A histidine on one helix of the target, a universal stress protein from Vibrio, sat where two parts of a 63-residue minibinder met the site. The binder's first strand paired with a target strand, its helix lay against the target's helix, and both touched this histidine. All structures and binding effects described here were computed rather than measured.

Target sequence: MYLYPTVLVAINPNDLHAKQLIIKAATIAKQNQAELHLAYVEKGIFNIHYLYRDEGLFNFHPGKELDRIQQLHELSQSSPYPVKNIHFAAGEVIKHLEDLIDEVEAKLVIVGHKNKLTHFFGGIEKDLSADLHCDVLQVHCFD

Starting binder: MSRDIRATIKNDNGRQAIVVASADDPSIRITIPIDAGDTSKEIAEKFEEAIEKMEEILEEMEQ

The two are predicted to dock like this:
């Protein structure tokens, strides 16, 4: 009997441990015969016009958004288990993850521990644990 | 209506497609097929193009 029919991995493709994270997440998804979804949430990735209407902030560079989409797709191709969907969103990380969890009916969210990915999810376990119908697994990745 | 956009690369039995949709109304969407020979860079370029087109659609709907 399998616990997780759908698994969502929150991953930054620029992270040094991104390959370790996807390999471990793919292994867990395979053991559960789950749909495996990848998610990357970044501020302003889908508002290309935001750059020159901002107060001079440098949060959004057209080349960086393209690089991250390319990198995440390349990362998904290296997964030892098929990736069903790759999700991109911009804005508040927790809200977008909650919406994605509900949309794909994820029962497990996998995140990295002690890397740049934790900056995107530093409050997710605390903020979501009371109201989520979803387990959260922090995965340790080593150099 | 918010102009927030969500985007997904979907896989259906080895066939990939880019879906870009309004966050507030997912029925407002663009679907672009990914060709079997597309590189990750070409997919990212199609993705960016689809986002730009969706922004134009949402802008016109505000008028």
């Amino acid at each position: 009997m399998y616990l997780y029919p759908t698994v969502l991995v929150a991953i930054n493709p620029n992270d040094l441990h991104a390959k370790q994270l996807i390999i471990k997440a793919a292994t867990i998804a395979k053991q559960n015969q789950a749909e495996l979804h990848l998610a990357y949430v970044e501020k302003g990735i889908f508002n290309i016009h935001y750059l020159y209407r901002d107060e001079g902030l440098f949060n959004f560079h057209p080349g960086k958004e393209l690089d991250r989409i390319q990198q995440l797709h390349e990362l998904s191709q290296s997964s030892p288990y098929p990736v069903k969907n790759i999700h991109f969103a911009a804005g508040e990380v927790i809200k977008h993850l909650e919406d994605l969890i509900d949309e794909v009916e994820a029962k497990l969210v996998i995140v990295g521990h002690k890397n740049k990915l934790t900056h995107f999810f530093g409050g997710i376990e605390k903020d979501l644990s009371a109201d989520l119908h979803c387990d959260v697994l922090q995965v340790h990745c080593f150099d | 209506m918010s102009r927030d956009i969500r985007a997904t690369i979907k896989n259906d039995n080895g066939r990939q497609a880019i879906v870009v949709a309004s966050a507030d109304d997912p029925s407002i969407r663009i679907t672009i097929p990914i060709d079997a020979g597309d590189t990750s860079k070409e997919i990212a370029e199609k993705f960016e193009e689809a986002i730009e087109k969706m922004e134009e659609i949402l802008e016109e709907m505000e008028q």

Each design was made from the best so far, called the reference, and compared with it.

## Design 1: F47R

F47, on the binder's helix, rested against target I69 and F88. According to the structural model, F47R greatly decreased binding. No reliable pose emerged, probably because a charged side chain suited this hydrophobic patch poorly.

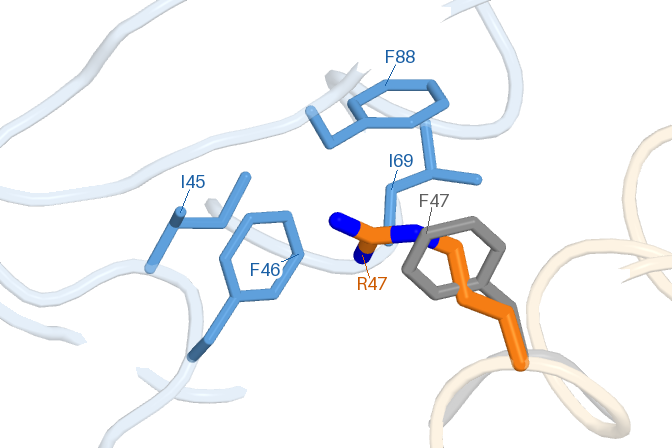
F47R overlaid on the earlier pose, with the old side chain gray, the new one orange, and target I45, F46, I69 and F88 blue. Dashes in these pictures mark polar contacts in a single prediction; the text follows the consensus of the predictions, so the two can differ.

## Design 2: S40L

The binder's helix residue S40 hydrogen-bonded to that central histidine, target H73, and lay against it and E74. Modelled with the target, the S40L variant seemed a much weaker binder. It could not be placed with confidence; leucine cannot make that hydrogen bond and may have been too bulky.

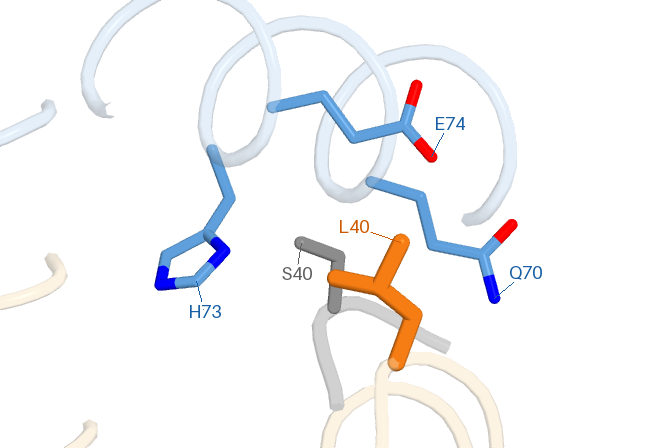
S40L with target Q70, H73 and E74.

## Design 3: N11Y

N11, on the binder's first strand, hydrogen-bonded to the backbone of target V83 and K84. In the prediction, N11Y seemed to hurt binding. The pose became uncertain, perhaps because a large ring could not replace the compact amide beside the target backbone.

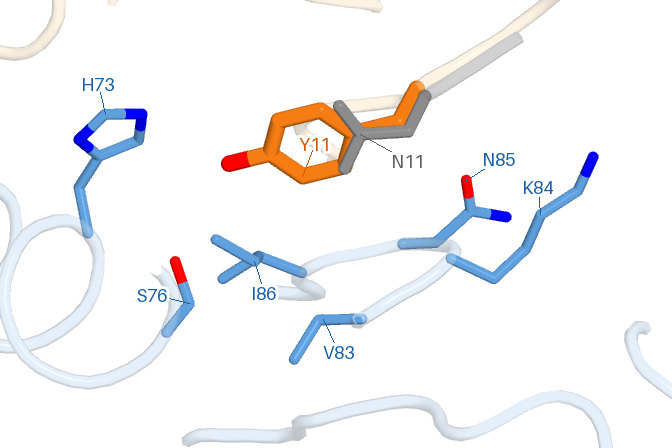
N11Y with target V83, K84, N85 and their neighbours.

## Design 4: I9Y/E45M

The binder's strand residue I9 touched target H73 and I86, pairing backbones with the latter, while helix residue E45 grazed target L66. Checked in silico, I9Y/E45M looked like a downgrade. Y9 kept those contacts and M45 settled against L66, but binder N11 lost its hydrogen bond to target V83 and its packing on K84. Tyrosine may have nudged the strand, though neither mutation was isolated.

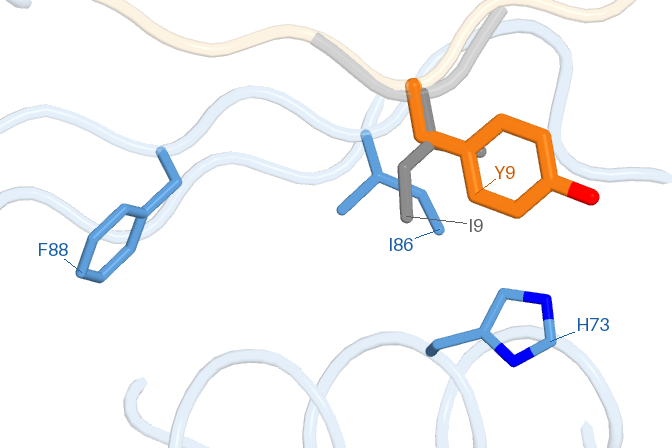
I9Y with target H73, I86 and F88.

## Design 5: I9Y/K41L

The same strand mutation, beside target H73 and I86, came with a change at helix residue K41, which touched target Q70. Against I9Y/K41L, the reference was predicted to remain the better binder. No dependable pose was found. The shared tyrosine was a plausible cause, but it never appeared alone.

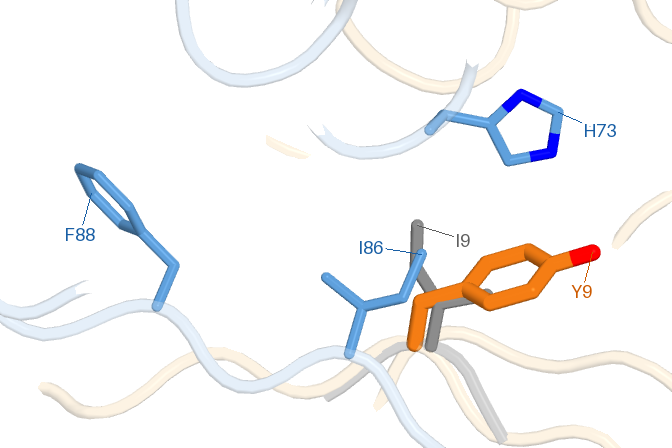
I9Y beside target H73, I86 and F88.

## Design 6: I43V

I43, on the binder's helix, leaned on target H73. After I43V, the binder was predicted to bind tighter, and this design became the reference. Valine kept the contact, binder R6 gained one with target H96, and binder N11 stopped packing against target K84. A smaller side chain may have let the binder settle differently.

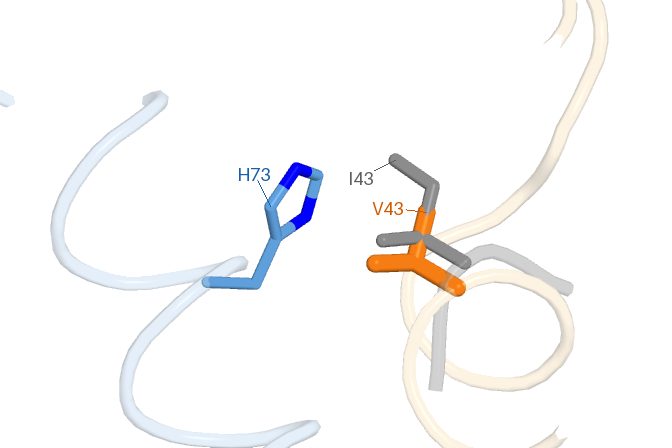
I43V with target H73.

## Design 7: I5P

I5, early in the binder's first strand, only brushed target F88, A89 and A90. According to the model, I5P decreased binding. Proline made no lasting contact; lacking a backbone NH, it probably suited strand pairing poorly.

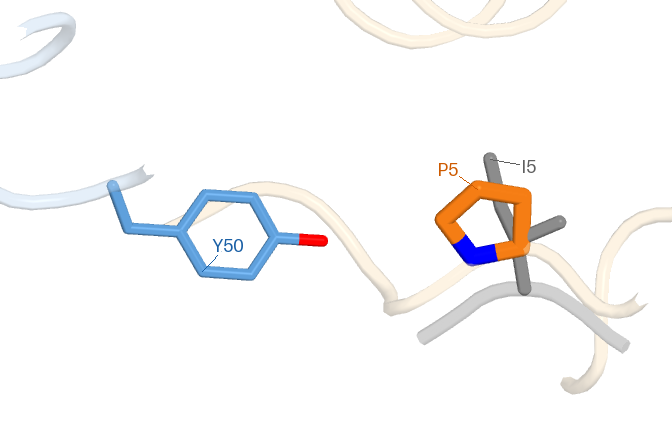
I5P with target Y50.

## Design 8: A7K

The binder's strand residue A7 paired backbones with target F88. In the modelled complex, the A7K variant appeared a far weaker binder. Lysine kept the pairing, lay against F88 and formed a salt bridge with target E65. However, binder R6, T8 and K41 lost interactions with target H96, H87 and Q70 respectively, suggesting that accommodating the long side chain cost more than it brought.

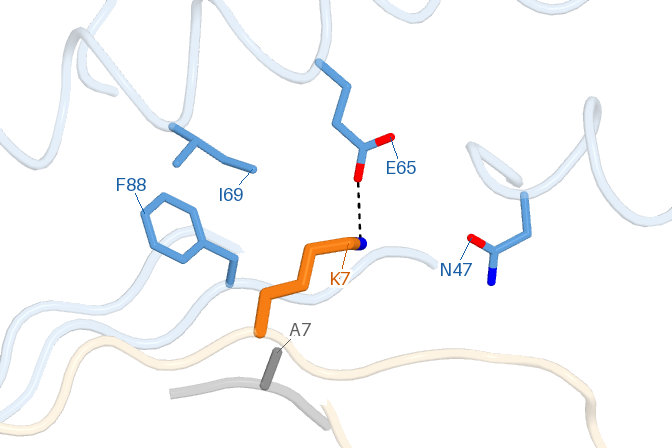
A7K with target N47, E65, I69 and F88.

## Design 9: A44F/E59W

On the binder's helix, A44 nestled among target L66, I69 and Q70, while E59 had no steady partner. By computation, A44F/E59W seemed to hurt binding badly. No trustworthy pose remained. Crowding at position 44 was the likelier cause, although the mutations were not separated.

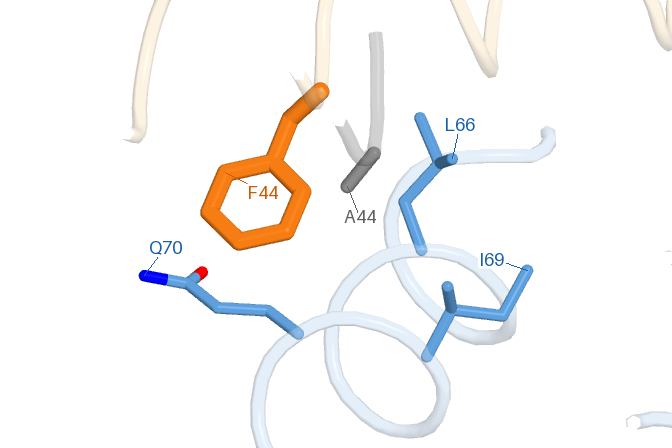
A44F with target L66, I69 and Q70.

## Design 10: K10F/N11T

On the binder's first strand, K10 touched target N85 and N11 paired backbones with target K84. Assessed in silico, K10F/N11T looked like a step down. Both contacts survived, and T11 added hydrogen bonds to K84 and N85, but binder I9 came away from target H73. That lost packing may have outweighed the new bonds.

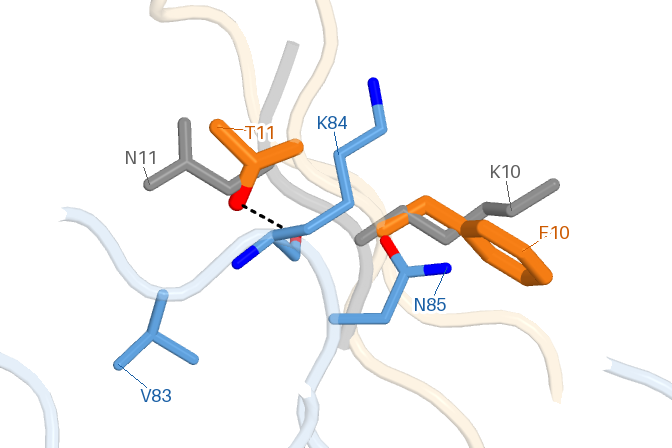
K10F/N11T with target V83, K84 and N85.

## Design 11: E48L/I51V

The binder's helix residues E48 and I51 both touched the target's I48. With E48L/I51V, the reference was outperformed in predicted binding, and both mutations were carried forward. L48 lay against target E65, L66 and I69, V51 had no stable contact, and binder Q16 gained a hydrogen bond to target Q77. Leucine plausibly extended the hydrophobic contact between the helices while removing a negative charge near E65, but its contribution was not isolated.

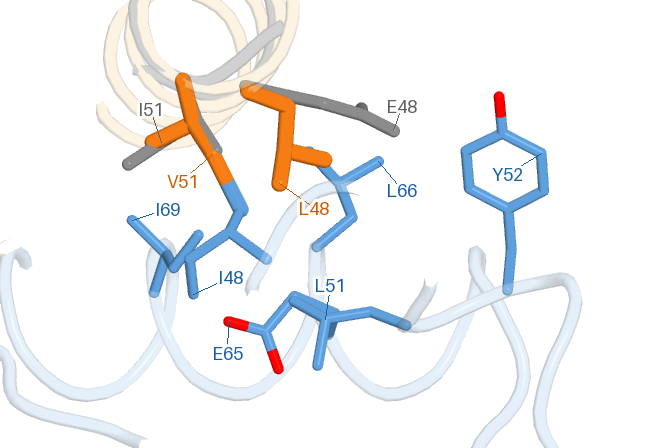
E48L/I51V with target I48, E65, L66, I69 and their neighbours.

## Design 12: D4T/S40L

The binder's loop residue D4 hydrogen-bonded to target H96, and S40 still engaged target H73 and E74. The structural model indicated that D4T/S40L sharply decreased binding. The pose was unresolved, as with S40L alone, so leucine may have been sufficient to explain it.

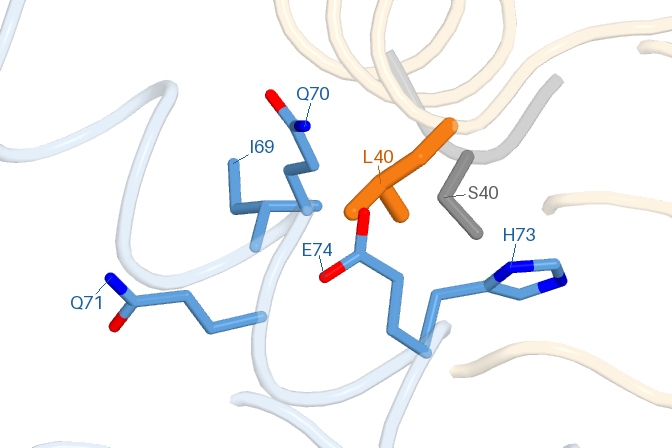
S40L overlaid on the earlier pose, with target Q70, H73, E74 and their neighbours.

## Design 13: S40D/V51I

This design changed binder S40, beside target H73 and E74, and restored isoleucine at V51, which lacked a steady contact. According to the model, S40D/V51I greatly decreased binding. D40 kept the hydrogen bond to H73 but put a negative charge beside E74. That repulsion probably outweighed new contacts from binder I51 to target F46 and from binder E59 to target R53.

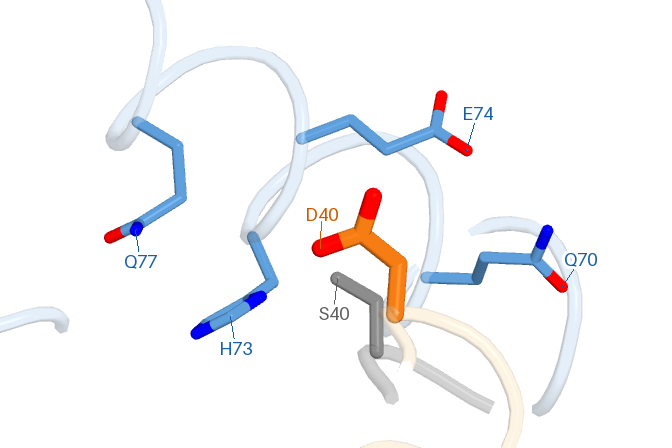
S40D with target Q70, H73, E74 and Q77.

## Design 14: I9Q

The binder's strand residue I9 now touched target H73, I86 and F88. Modelled in complex, the I9Q variant seemed a much weaker binder. It had no convincing pose, suggesting that a polar amide could not replace isoleucine in this largely hydrophobic spot.

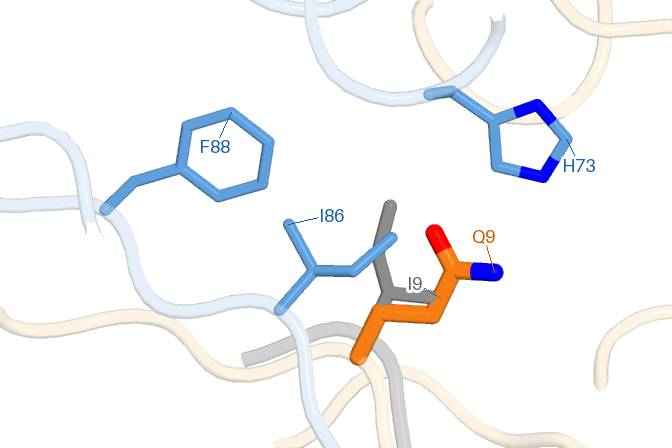
I9Q with target H73, I86 and F88.

## Design 15: K10Q

The binder's strand residue K10 lay against target N85. In the prediction, K10Q seemed to help binding greatly, and it joined the reference. Glutamine kept that contact, while binder D4 gained hydrogen bonds to the backbone of target E92 and V93, plus packing on V93. Binder T8 lost its hydrogen bond to target H87. The local contacts did not explain the gain, though removing a positive charge near target K84 may have helped.

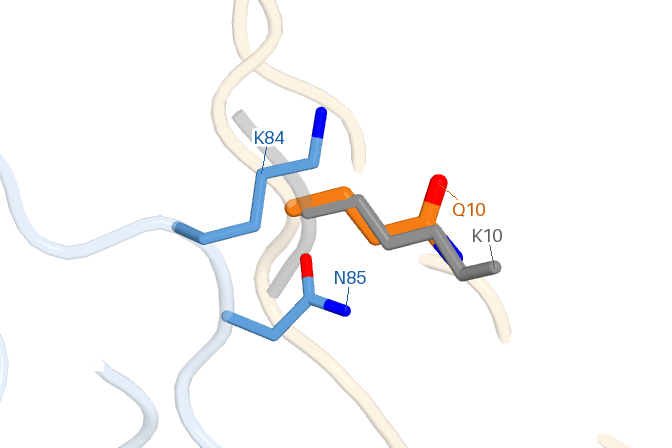
K10Q with target K84 and N85.

## Design 16: A23T/E45F

The binder's loop residue A23 skimmed target H96, and helix residue E45 rested on target L66. Checked in silico, A23T/E45F looked like a downgrade. F45 still touched L66 and T23 had no steady partner, but the pose shifted: binder S40 reached target Q70, and binder D4 let go of target E92 and V93. Either mutation could have caused the shift.

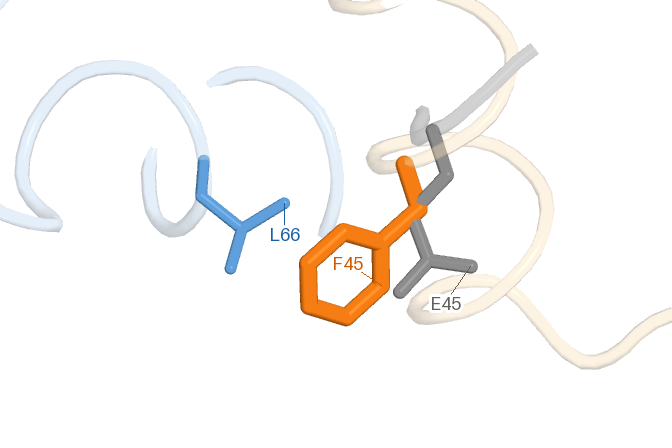
E45F with target L66.

## Design 17: D12Q

D12, on the binder's first strand, formed a salt bridge with target K84. Against D12Q, the reference was predicted to be the better binder by far. Neutral glutamine hardly reached K84, binder D4 lost its hold on target E92 and V93, and binder R3 approached the like-charged target R53. The salt bridge probably helped anchor the whole strand.

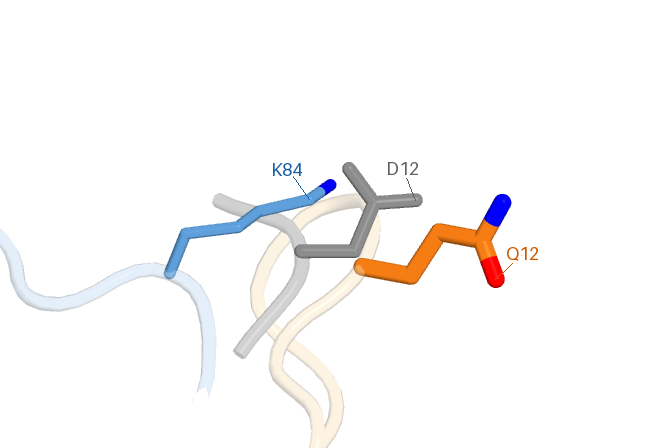
D12Q with target K84.

## Design 18: E45V

The binder's helix residue E45 lay against target L66. After E45V, the binder was expected to bind more loosely. Valine only grazed L66, and binder D4 again lost target E92 and V93. A short, branched side chain may have fitted poorly, but reach alone seemed insufficient, since the paired designs carrying methionine or phenylalanine here also fell behind.

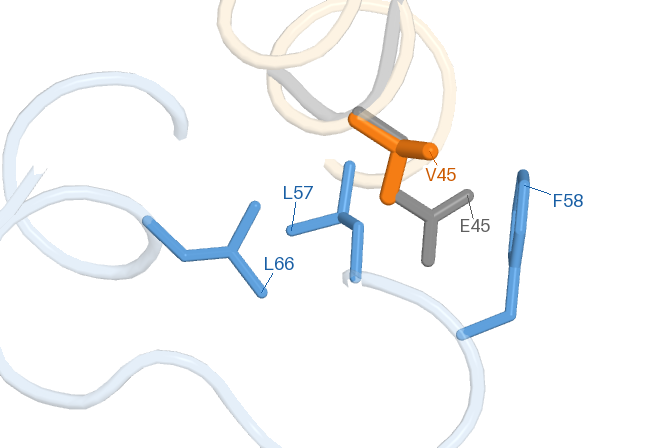
E45V with target L57, F58 and L66, the old binder overlaid on the new pose.

## What the target wanted

The best design overall was design 15, carrying K10Q/I43V/E48L/I51V. It was predicted to bind far better than the start, with a confidently modelled interface.

Final binder: MSRDIRATIQNDNGRQAIVVASADDPSIRITIPIDAGDTSKEVAEKFLEAVEKMEEILEEMEQ

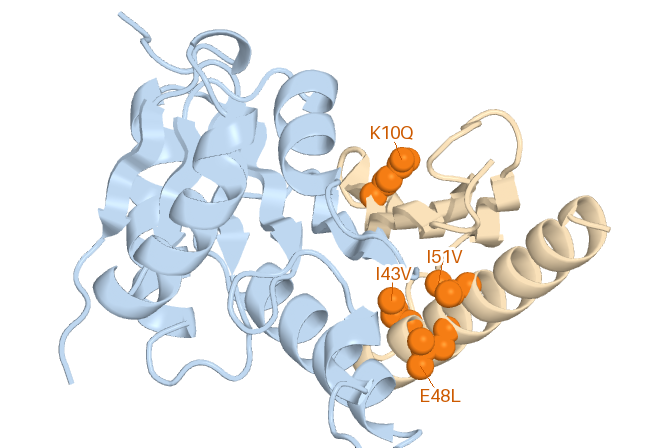
The final complex, with the target pale blue, the binder pale orange, and side chains that differ from the start as orange spheres.

The predictions favored a binder strand paired with the target's backbone through positions 5, 7, 9 and 11. Along it they preferred a small residue at 7, hydrophobic isoleucine at 9, glutamine at 10, asparagine at 11 and an acid at 12 facing target K84. Binder D4 held target E92 and V93 in the best design, although it was never changed alone.

On the binder's helix, they favored small, neutral serine at 40 and valine at 43 against target H73. Alanine at 44, phenylalanine at 47 and leucine at 48 (introduced with valine at 51) covered the patch of target L66, I69 and F88, and no design improved on glutamate at 45.

They disfavored proline in the pairing strand, polar or charged replacements at 9 and 47, negative charge beside target E74, and bulk at 7, 40 and probably 44. New contacts often failed to compensate for disturbing existing ones.